# Editing a minibinder against a SAM-dependent DNA methyltransferase

The target, a SAM-dependent DNA methyltransferase from Pseudomonadota (possibly a single domain): MSQSELSNLIWSVADLLRGDYRQSEYGRVILAFTVLRRLDCVLAPTKSAVLEVKDKMAAQDLNPDAFMRRASGTSFYNGSTLDLGRIIGDQDNIGSNLLAYIDAFSPEVRDICLRYFSSP

The starting binder, 72 residues long: SNKLLYIILKFVMFISERIDVKDLKKLKGYKKEADILRKKLKNEFVKENPEIKDVKLVKILFVSFFAEVYKQ

Predicted complex (target, then binder):
Amino acid sequence: MSQSELSNLIWSVADLLRGDYRQSEYGRVILAFTVLRRLDCVLAPTKSAVLEVKDKMAAQDLNPDAFMRRASGTSFYNGSTLDLGRIIGDQDNIGSNLLAYIDAFSPEVRDICLRYFSSP
Amino acid sequence: SNKLLYIILKFVMFISERIDVKDLKKLKGYKKEADILRKKLKNEFVKENPEIKDVKLVKILFVSFFAEVYKQ
């Protein structure tokens, strides 16, 4: 399950950084988070419009995917109320909120995040 | 581990506000200039984030990030 793999990857990153022995992995992991930050920035200008459409379509029991893609102004979206600023601001829940945030990407970007954060 | 994720996220948000990776790659082969920029950014990060006490980790993040950007 890609969601379970993302969870394991993110917690493995935290464990890796706790152990100084694996310092050779830091650069790749940090670059992956840099990419995640770039996605967060790209989505920010239209995020409220995307969430509005998500709520409207959910109220009608309609699949919101195509409407959210159109509202984002890009080929992808994030359907959570979170962004990285909010995740940092909830310091006791950063790990769980980060997982929920990644899981809320449109499916193709969520899959890309899984591959991008994988060691091999 | 939320503490470590906090530091990583603060680091990447800091970097994204100050430099584009494409611009950083232009310093490949210019070690003195890259070292000056890395140390400047590290000092700014430490100043802007006084709650982050793990200076060893901050140094590792900056050194590792610059090194990874210059890999092919």

The site is largely helical. The binder's first helix lies along a hydrophobic surface that includes target Leu17, Phe33, Ile88 and Ile94, and reaches target Arg37. Its fourth helix meets target Tyr26 and Ile30. All structures and binding outcomes here are computed, and none has been measured.

Each round edits the parent sequence, the best design up to that point. Residues belong to the binder unless marked as the target's.

## Round 1: Ser1 to Gly and Lys56 to Glu

The variant's predicted affinity comes out about even with the parent's. Ser1 only grazes target Trp11 and Ala14, Gly1 makes no lasting contact, and position 56 stays clear of the target with either charge. Neither position seems to contribute much, and the parent stays.

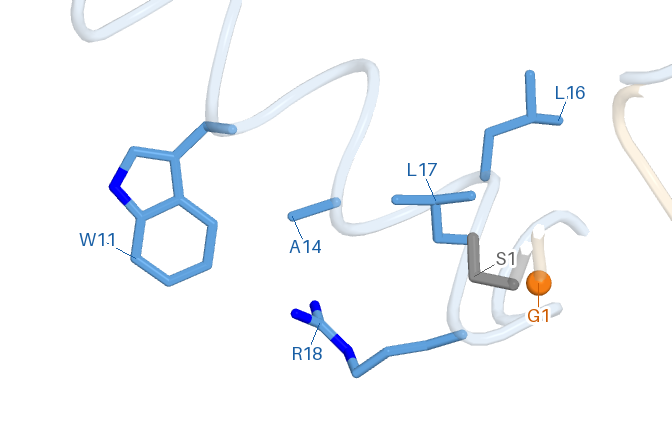
Ser1 to Gly near target Trp11 and Ala14, with the old side chain gray, the new one orange and target residues blue. In every panel, a dashed line is a polar contact in that particular model; only those that persist from model to model count as bonds in the text.

## Round 2: Leu4 to Ala and Val12 to Leu

This variant loses a great deal of predicted affinity and is dropped. Ala4 gives up leucine's contact with target Leu17, which Leu57 now meets. Leu12 keeps target Phe33 and adds target Thr34, while Phe11 leaves target Ile30. Lost hydrophobic cover at position 4 or crowding at 12 could be responsible.

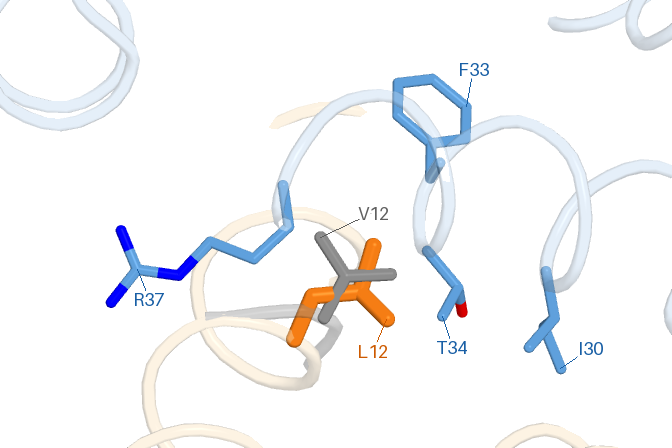
Val12 to Leu beside target Ile30, Phe33 and Thr34.

## Round 3: Tyr6 to His, Met13 to Ile and Phe65 to Trp

Predicted binding worsens, so the parent stays. His6 retains target Ile88, Gln91 and Ile94, and Ile13 retains target Arg37, Leu84 and Ile88. Trp65 still rests on target Ile30 and adds a hydrogen bond to target Thr34. Apart from Phe11 again leaving target Ile30, the contacts offer little explanation.

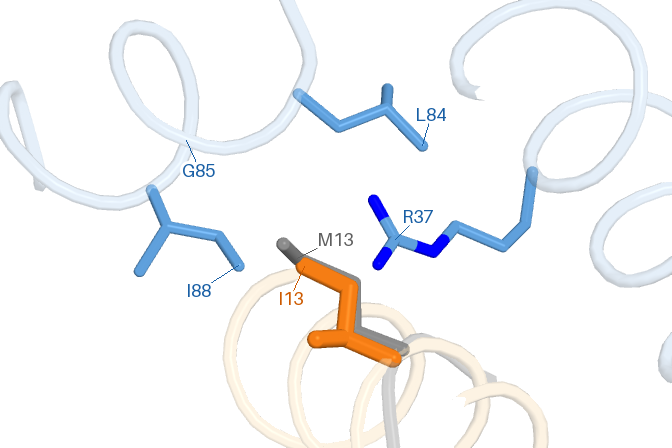
Met13 to Ile among target Arg37, Leu84 and Ile88.

## Round 4: Leu9 to Tyr, Val12 to Leu and Ile60 to Val

Predicted affinity comes out far behind the parent's, and the variant, which cannot be placed reliably on the target, is discarded. In the parent, Leu9 and Val12 both press on target Phe33, and Ile60 meets target Tyr26. Enlarging two side chains on the same helix face may overfill the interface.

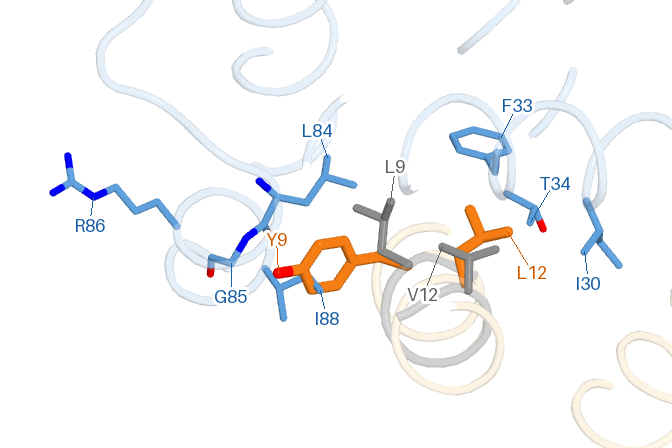
Leu9 to Tyr and Val12 to Leu near target Phe33 and Ile88, with the variant laid onto the parent's pose.

## Round 5: Leu9 to Trp and Val21 to Glu

The variant loses much of its predicted affinity and is not kept. Leu9 sits against target Phe33 and Ile88, whereas Trp9 lies against target Arg37, Leu84 and Ile88. The binder shifts, breaking Asn2's hydrogen bonds to the backbone of target Asp92 and Gly95. Position 21, previously free, gains a salt bridge to target Arg38, but that apparently cannot offset what may be too large a ring at position 9.

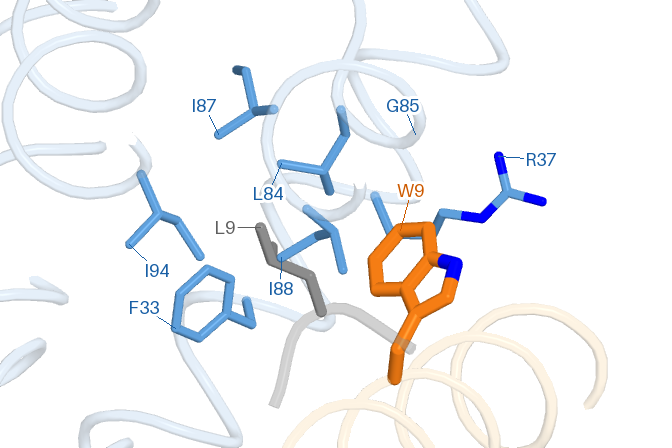
Leu9 to Trp among target Phe33, Arg37, Leu84 and Ile88.

## Round 6: Ser16 to Glu and Phe65 to Ala

Predicted binding improves, and this variant becomes the parent sequence. Ser16 hydrogen-bonds to target Arg37. The longer, negatively charged Glu16 forms salt bridges with target Arg37 and Arg38 and also reaches target Cys41. Ala65 only brushes target Ile30, where phenylalanine sat firmly. Charge pairing is a plausible source of the gain, but removing the ring may matter too.

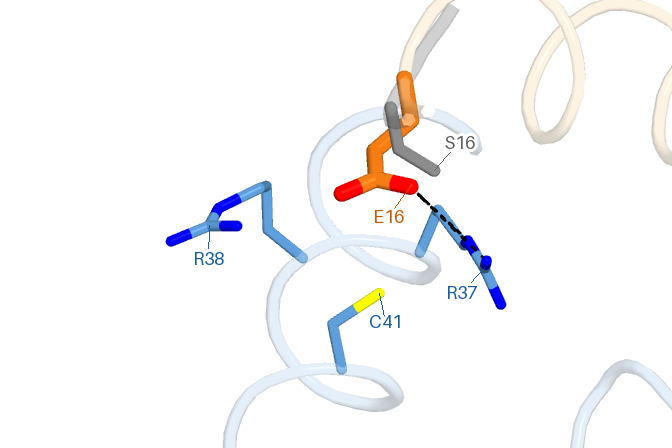
Ser16 to Glu beside target Arg37, Arg38 and Cys41.

## Round 7: Leu4 to Ile and Val21 to Ile

Predicted affinity is roughly level with the parent's, and neither edit is carried forward. Leu4 touches target Leu16 and Leu17, while Ile4 keeps only the latter. Ile21 just reaches target Thr34 and Arg38. These modest changes preserve hydrophobic character, which may be enough here.

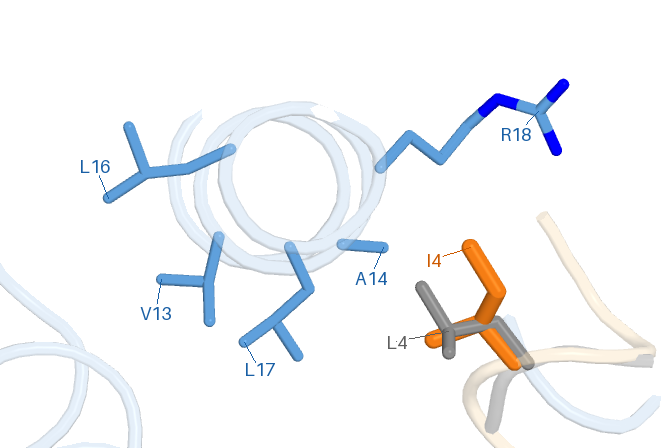
Leu4 to Ile near target Leu16 and Leu17.

## Round 8: Ile8 to Leu and Glu16 to Gly

The variant roughly keeps its predicted affinity, and the parent stands. Leu8 adds target Leu17 and Val29 to the existing contact with target Phe33. Gly16 forfeits the salt bridges, though its backbone hydrogen-bonds to target Arg37. Either the extra packing compensates, or those bridges matter less than they appear to.

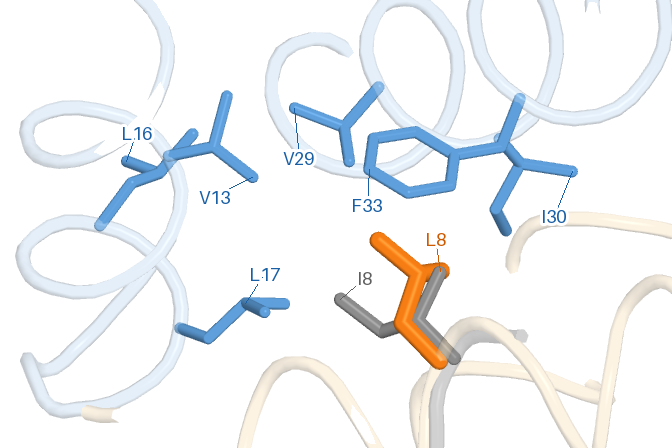
Ile8 to Leu among target Leu17, Val29 and Phe33.

## Round 9: Ile8 to Leu, Glu16 to Ile and Ser64 to Leu

Predicted binding worsens sharply, with no dependable pose, and the edits are dropped. Leu8 was tolerated alongside Gly16, so suspicion falls on the others. Ile16 puts a branched hydrocarbon where glutamate paired with the target's arginines, and Leu64 adds bulk where a small serine met target Tyr26.

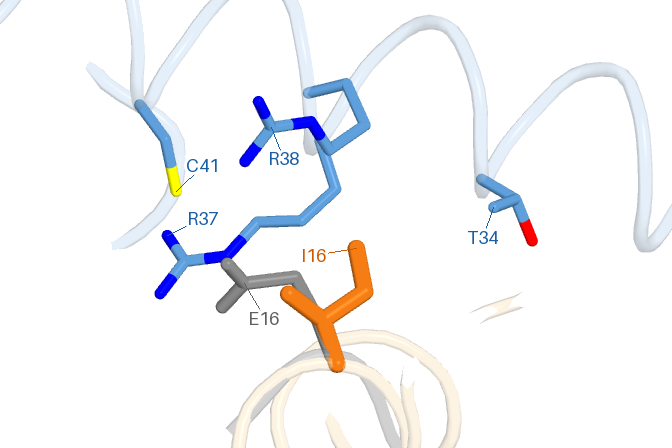
Glu16 to Ile near target Arg37 and Arg38, with the variant laid onto the parent's pose.

## Round 10: Leu5 to Glu, Ile8 to Met and Val63 to Lys

Predicted affinity falls far short of the parent's, and the variant, whose placement is uncertain, is set aside. Leu5 normally nestles among target Val13, Phe33 and Ile94. Burying a charge there would be costly, making Glu5 the likeliest cause. Ile8 also meets target Phe33 and Val63 skims target Gln23, so their replacements could contribute.

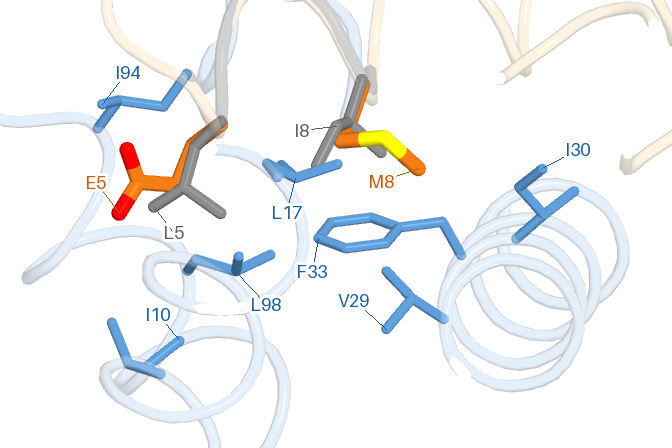
Leu5 to Glu and Ile8 to Met near target Leu17, Phe33 and Ile94.

## Round 11: Glu16 to Tyr, Leu57 to Ala and Leu61 to Ile

This variant loses predicted affinity, leaving the parent in place. Tyr16 lies against target Arg37, Arg38 and Cys41 but cannot form salt bridges. Ala57 gives up a faint contact with target Tyr26, while Ile61 keeps target Ile30. Since glycine was tolerated at 16, lost charge alone is an incomplete explanation, and bulk may also count.

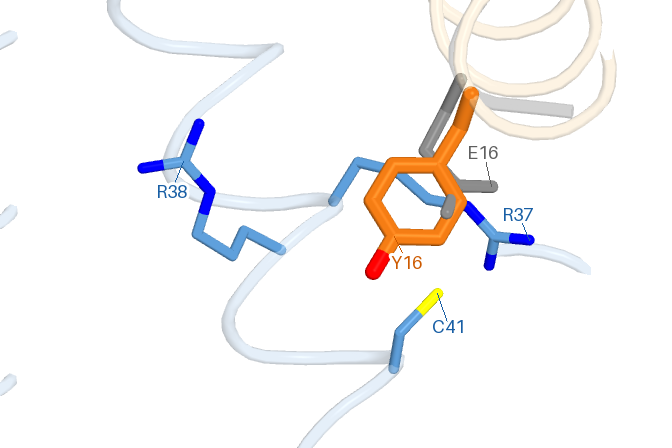
Glu16 to Tyr beside target Arg37, Arg38 and Cys41.

## Round 12: Leu9 to Phe, Phe11 to Ala and Leu57 to Phe

Predicted binding is much weaker, no reliable pose emerges, and the parent stays. Phe9 puts a ring where leucine fits among target Phe33, Leu84 and Ile88. Ala11 removes the ring covering target Ile30. Both seem likelier causes than the edit at 57, which only grazes the target in the parent.

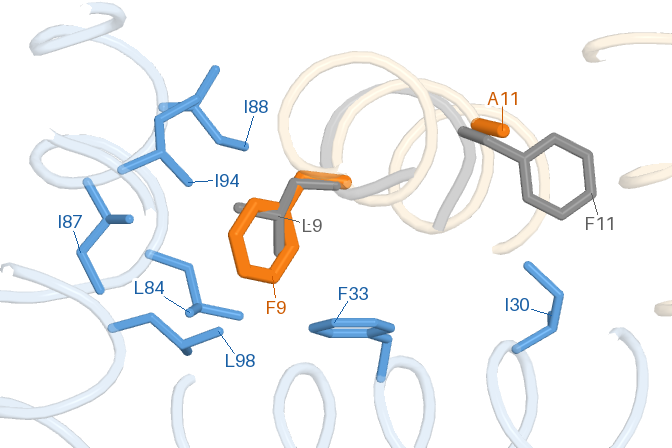
Leu9 to Phe and Phe11 to Ala near target Ile30, Phe33 and Ile88.

## Round 13: Ser1 to Met, Leu9 to Phe and Phe11 to Lys

Predicted affinity comes out far below the parent's, again without a trustworthy pose, and the edits are discarded. Ser1 is peripheral, but Lys11 replaces the ring on target Ile30 with a charged side chain. Every aromatic tried at position 9 has now accompanied a large predicted loss, suggesting limited room, although none was tried alone.

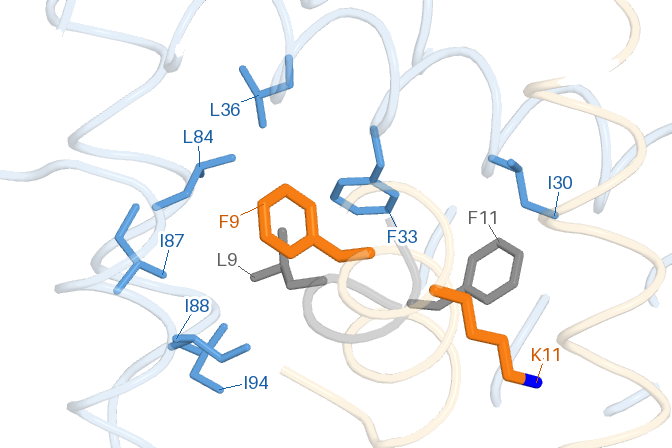
Leu9 to Phe and Phe11 to Lys near target Ile30, Phe33 and Ile88, with the variant laid onto the parent's pose.

## Round 14: Leu5 to Phe and Val63 to Ile

The variant retains about the same predicted affinity and does not replace the parent. Phe5 keeps target Val13, Phe33 and Ile94 and extends to target Gly95 and Leu98. Ile63, like valine, skims target Gln23. Position 5 seems to have room for a ring, though the added contacts bring no evident benefit.

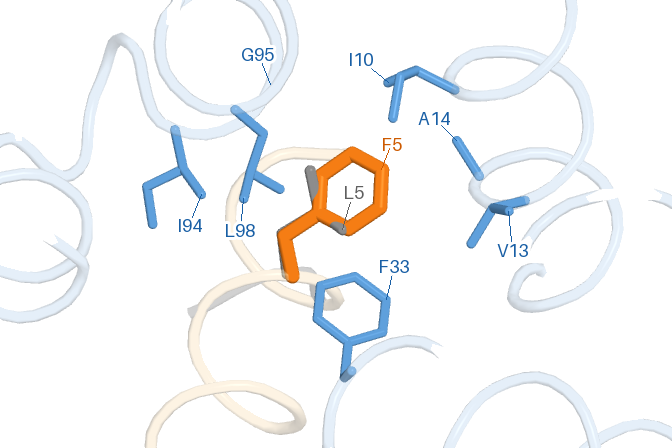
Leu5 to Phe among target Val13, Phe33, Ile94 and Leu98.

## Round 15: Asn2 to Thr, Val21 to Ile and Leu57 to Tyr

Predicted binding improves, and the variant becomes the parent sequence. Thr2 abandons asparagine's hydrogen bonds to the backbone of target Asp92 and Gly95. Ile21 now rests on target Thr34. Tyr57 hydrogen-bonds to the backbone of target Gly19, which leucine's side chain cannot do. Meanwhile, Leu4 trades target Leu17 for target Gly19 and Tyr26. This resettling may underlie the gain, but no single edit can be credited.

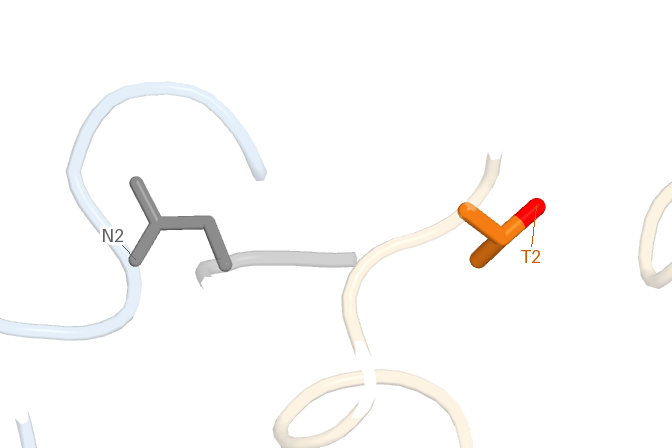
Asn2 to Thr, with the old binder laid onto the new pose and no target residue close enough to draw.

## Round 16: Thr2 to Ser, Tyr57 to Leu and Ile60 to Lys

Predicted affinity comes out behind the parent's, so these edits are dropped. Ser2 makes only glancing contacts. Leu57 loses the hydrogen bond to target Gly19, and Leu4 leaves target Gly19 and Tyr26. Lys60 keeps target Tyr26 and gains a salt bridge to target Asp20, apparently too little in exchange. The result supports a role for Tyr57 without isolating it.

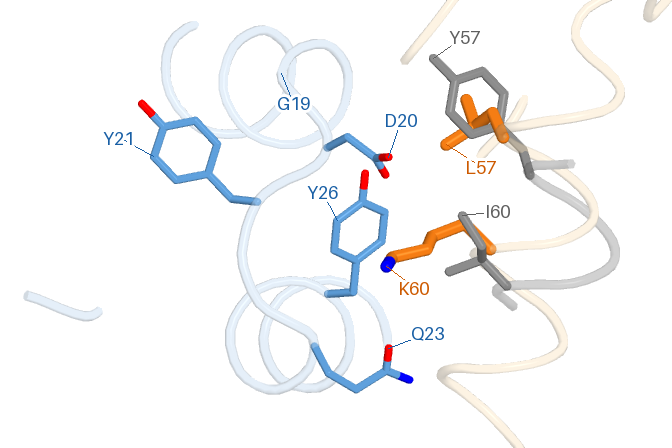
Ile60 to Lys and Tyr57 to Leu near target Gly19, Asp20 and Tyr26.

## Round 17: Leu4 to Ile, Asn43 to Asp and Leu61 to Met

The variant loses predicted affinity and is not adopted. Leu4 contacts target Leu16, Gly19 and Tyr26, whereas Ile4 merely brushes target Leu17. Met61 keeps target Ile30 but loses target Tyr26, and position 43 stays off the interface. Ile4 was tolerated in round 7, so any cost here may reflect leucine's new surroundings.

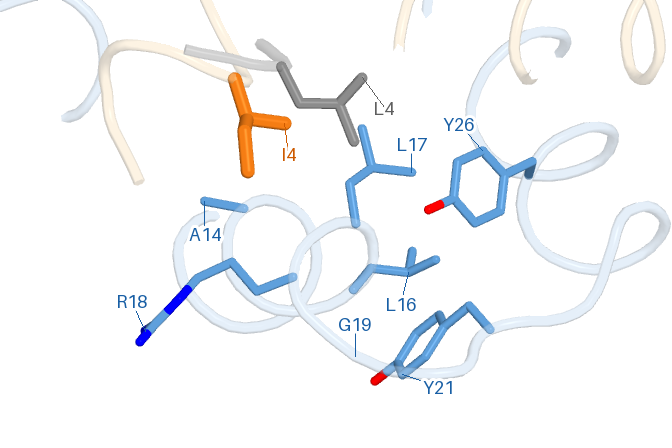
Leu4 to Ile near target Leu16, Leu17, Gly19 and Tyr26.

## The resulting design

The best design comes from round 15: STKLLYIILKFVMFIEERIDIKDLKKLKGYKKEADILRKKLKNEFVKENPEIKDVKYVKILFVSAFAEVYKQ

It carries Asn2 to Thr, Ser16 to Glu, Val21 to Ile, Leu57 to Tyr and Phe65 to Ala. It is predicted to bind better than the starting binder, with a confidently modelled interface.

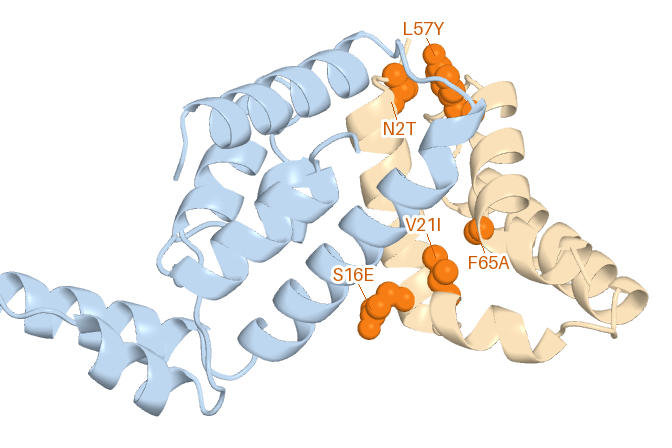
The final complex, with the target pale blue, the binder pale orange and the changed side chains as orange spheres.

## What this target wants from a binder

The predictions favor a hydrophobic first helix, with Leu5, Ile8, Leu9 and Val12 gathered around target Phe33, Tyr6 and Met13 on target Ile88, and Phe11 on target Ile30. Position 5 accepts leucine or phenylalanine, while positions 9 and 12 appear to prefer their original, smaller side chains.

Around target Tyr26, the predictions favor Leu4, Ile60, Leu61 and a small Ser64, with Tyr57 hydrogen-bonding to target Gly19. Near target Arg37, they favor glutamate at 16, though glycine is tolerated alongside Leu8, and Ile21 covers target Thr34.

They argue against aromatics at 9, leucine at 12, charge at 5, losing the ring at 11, alanine at 4 and bulky uncharged residues at 16. Because every variant combines edits, each preference is an inference. Throughout, preserving the hydrophobic fit appears to matter more than adding a salt bridge or another contact.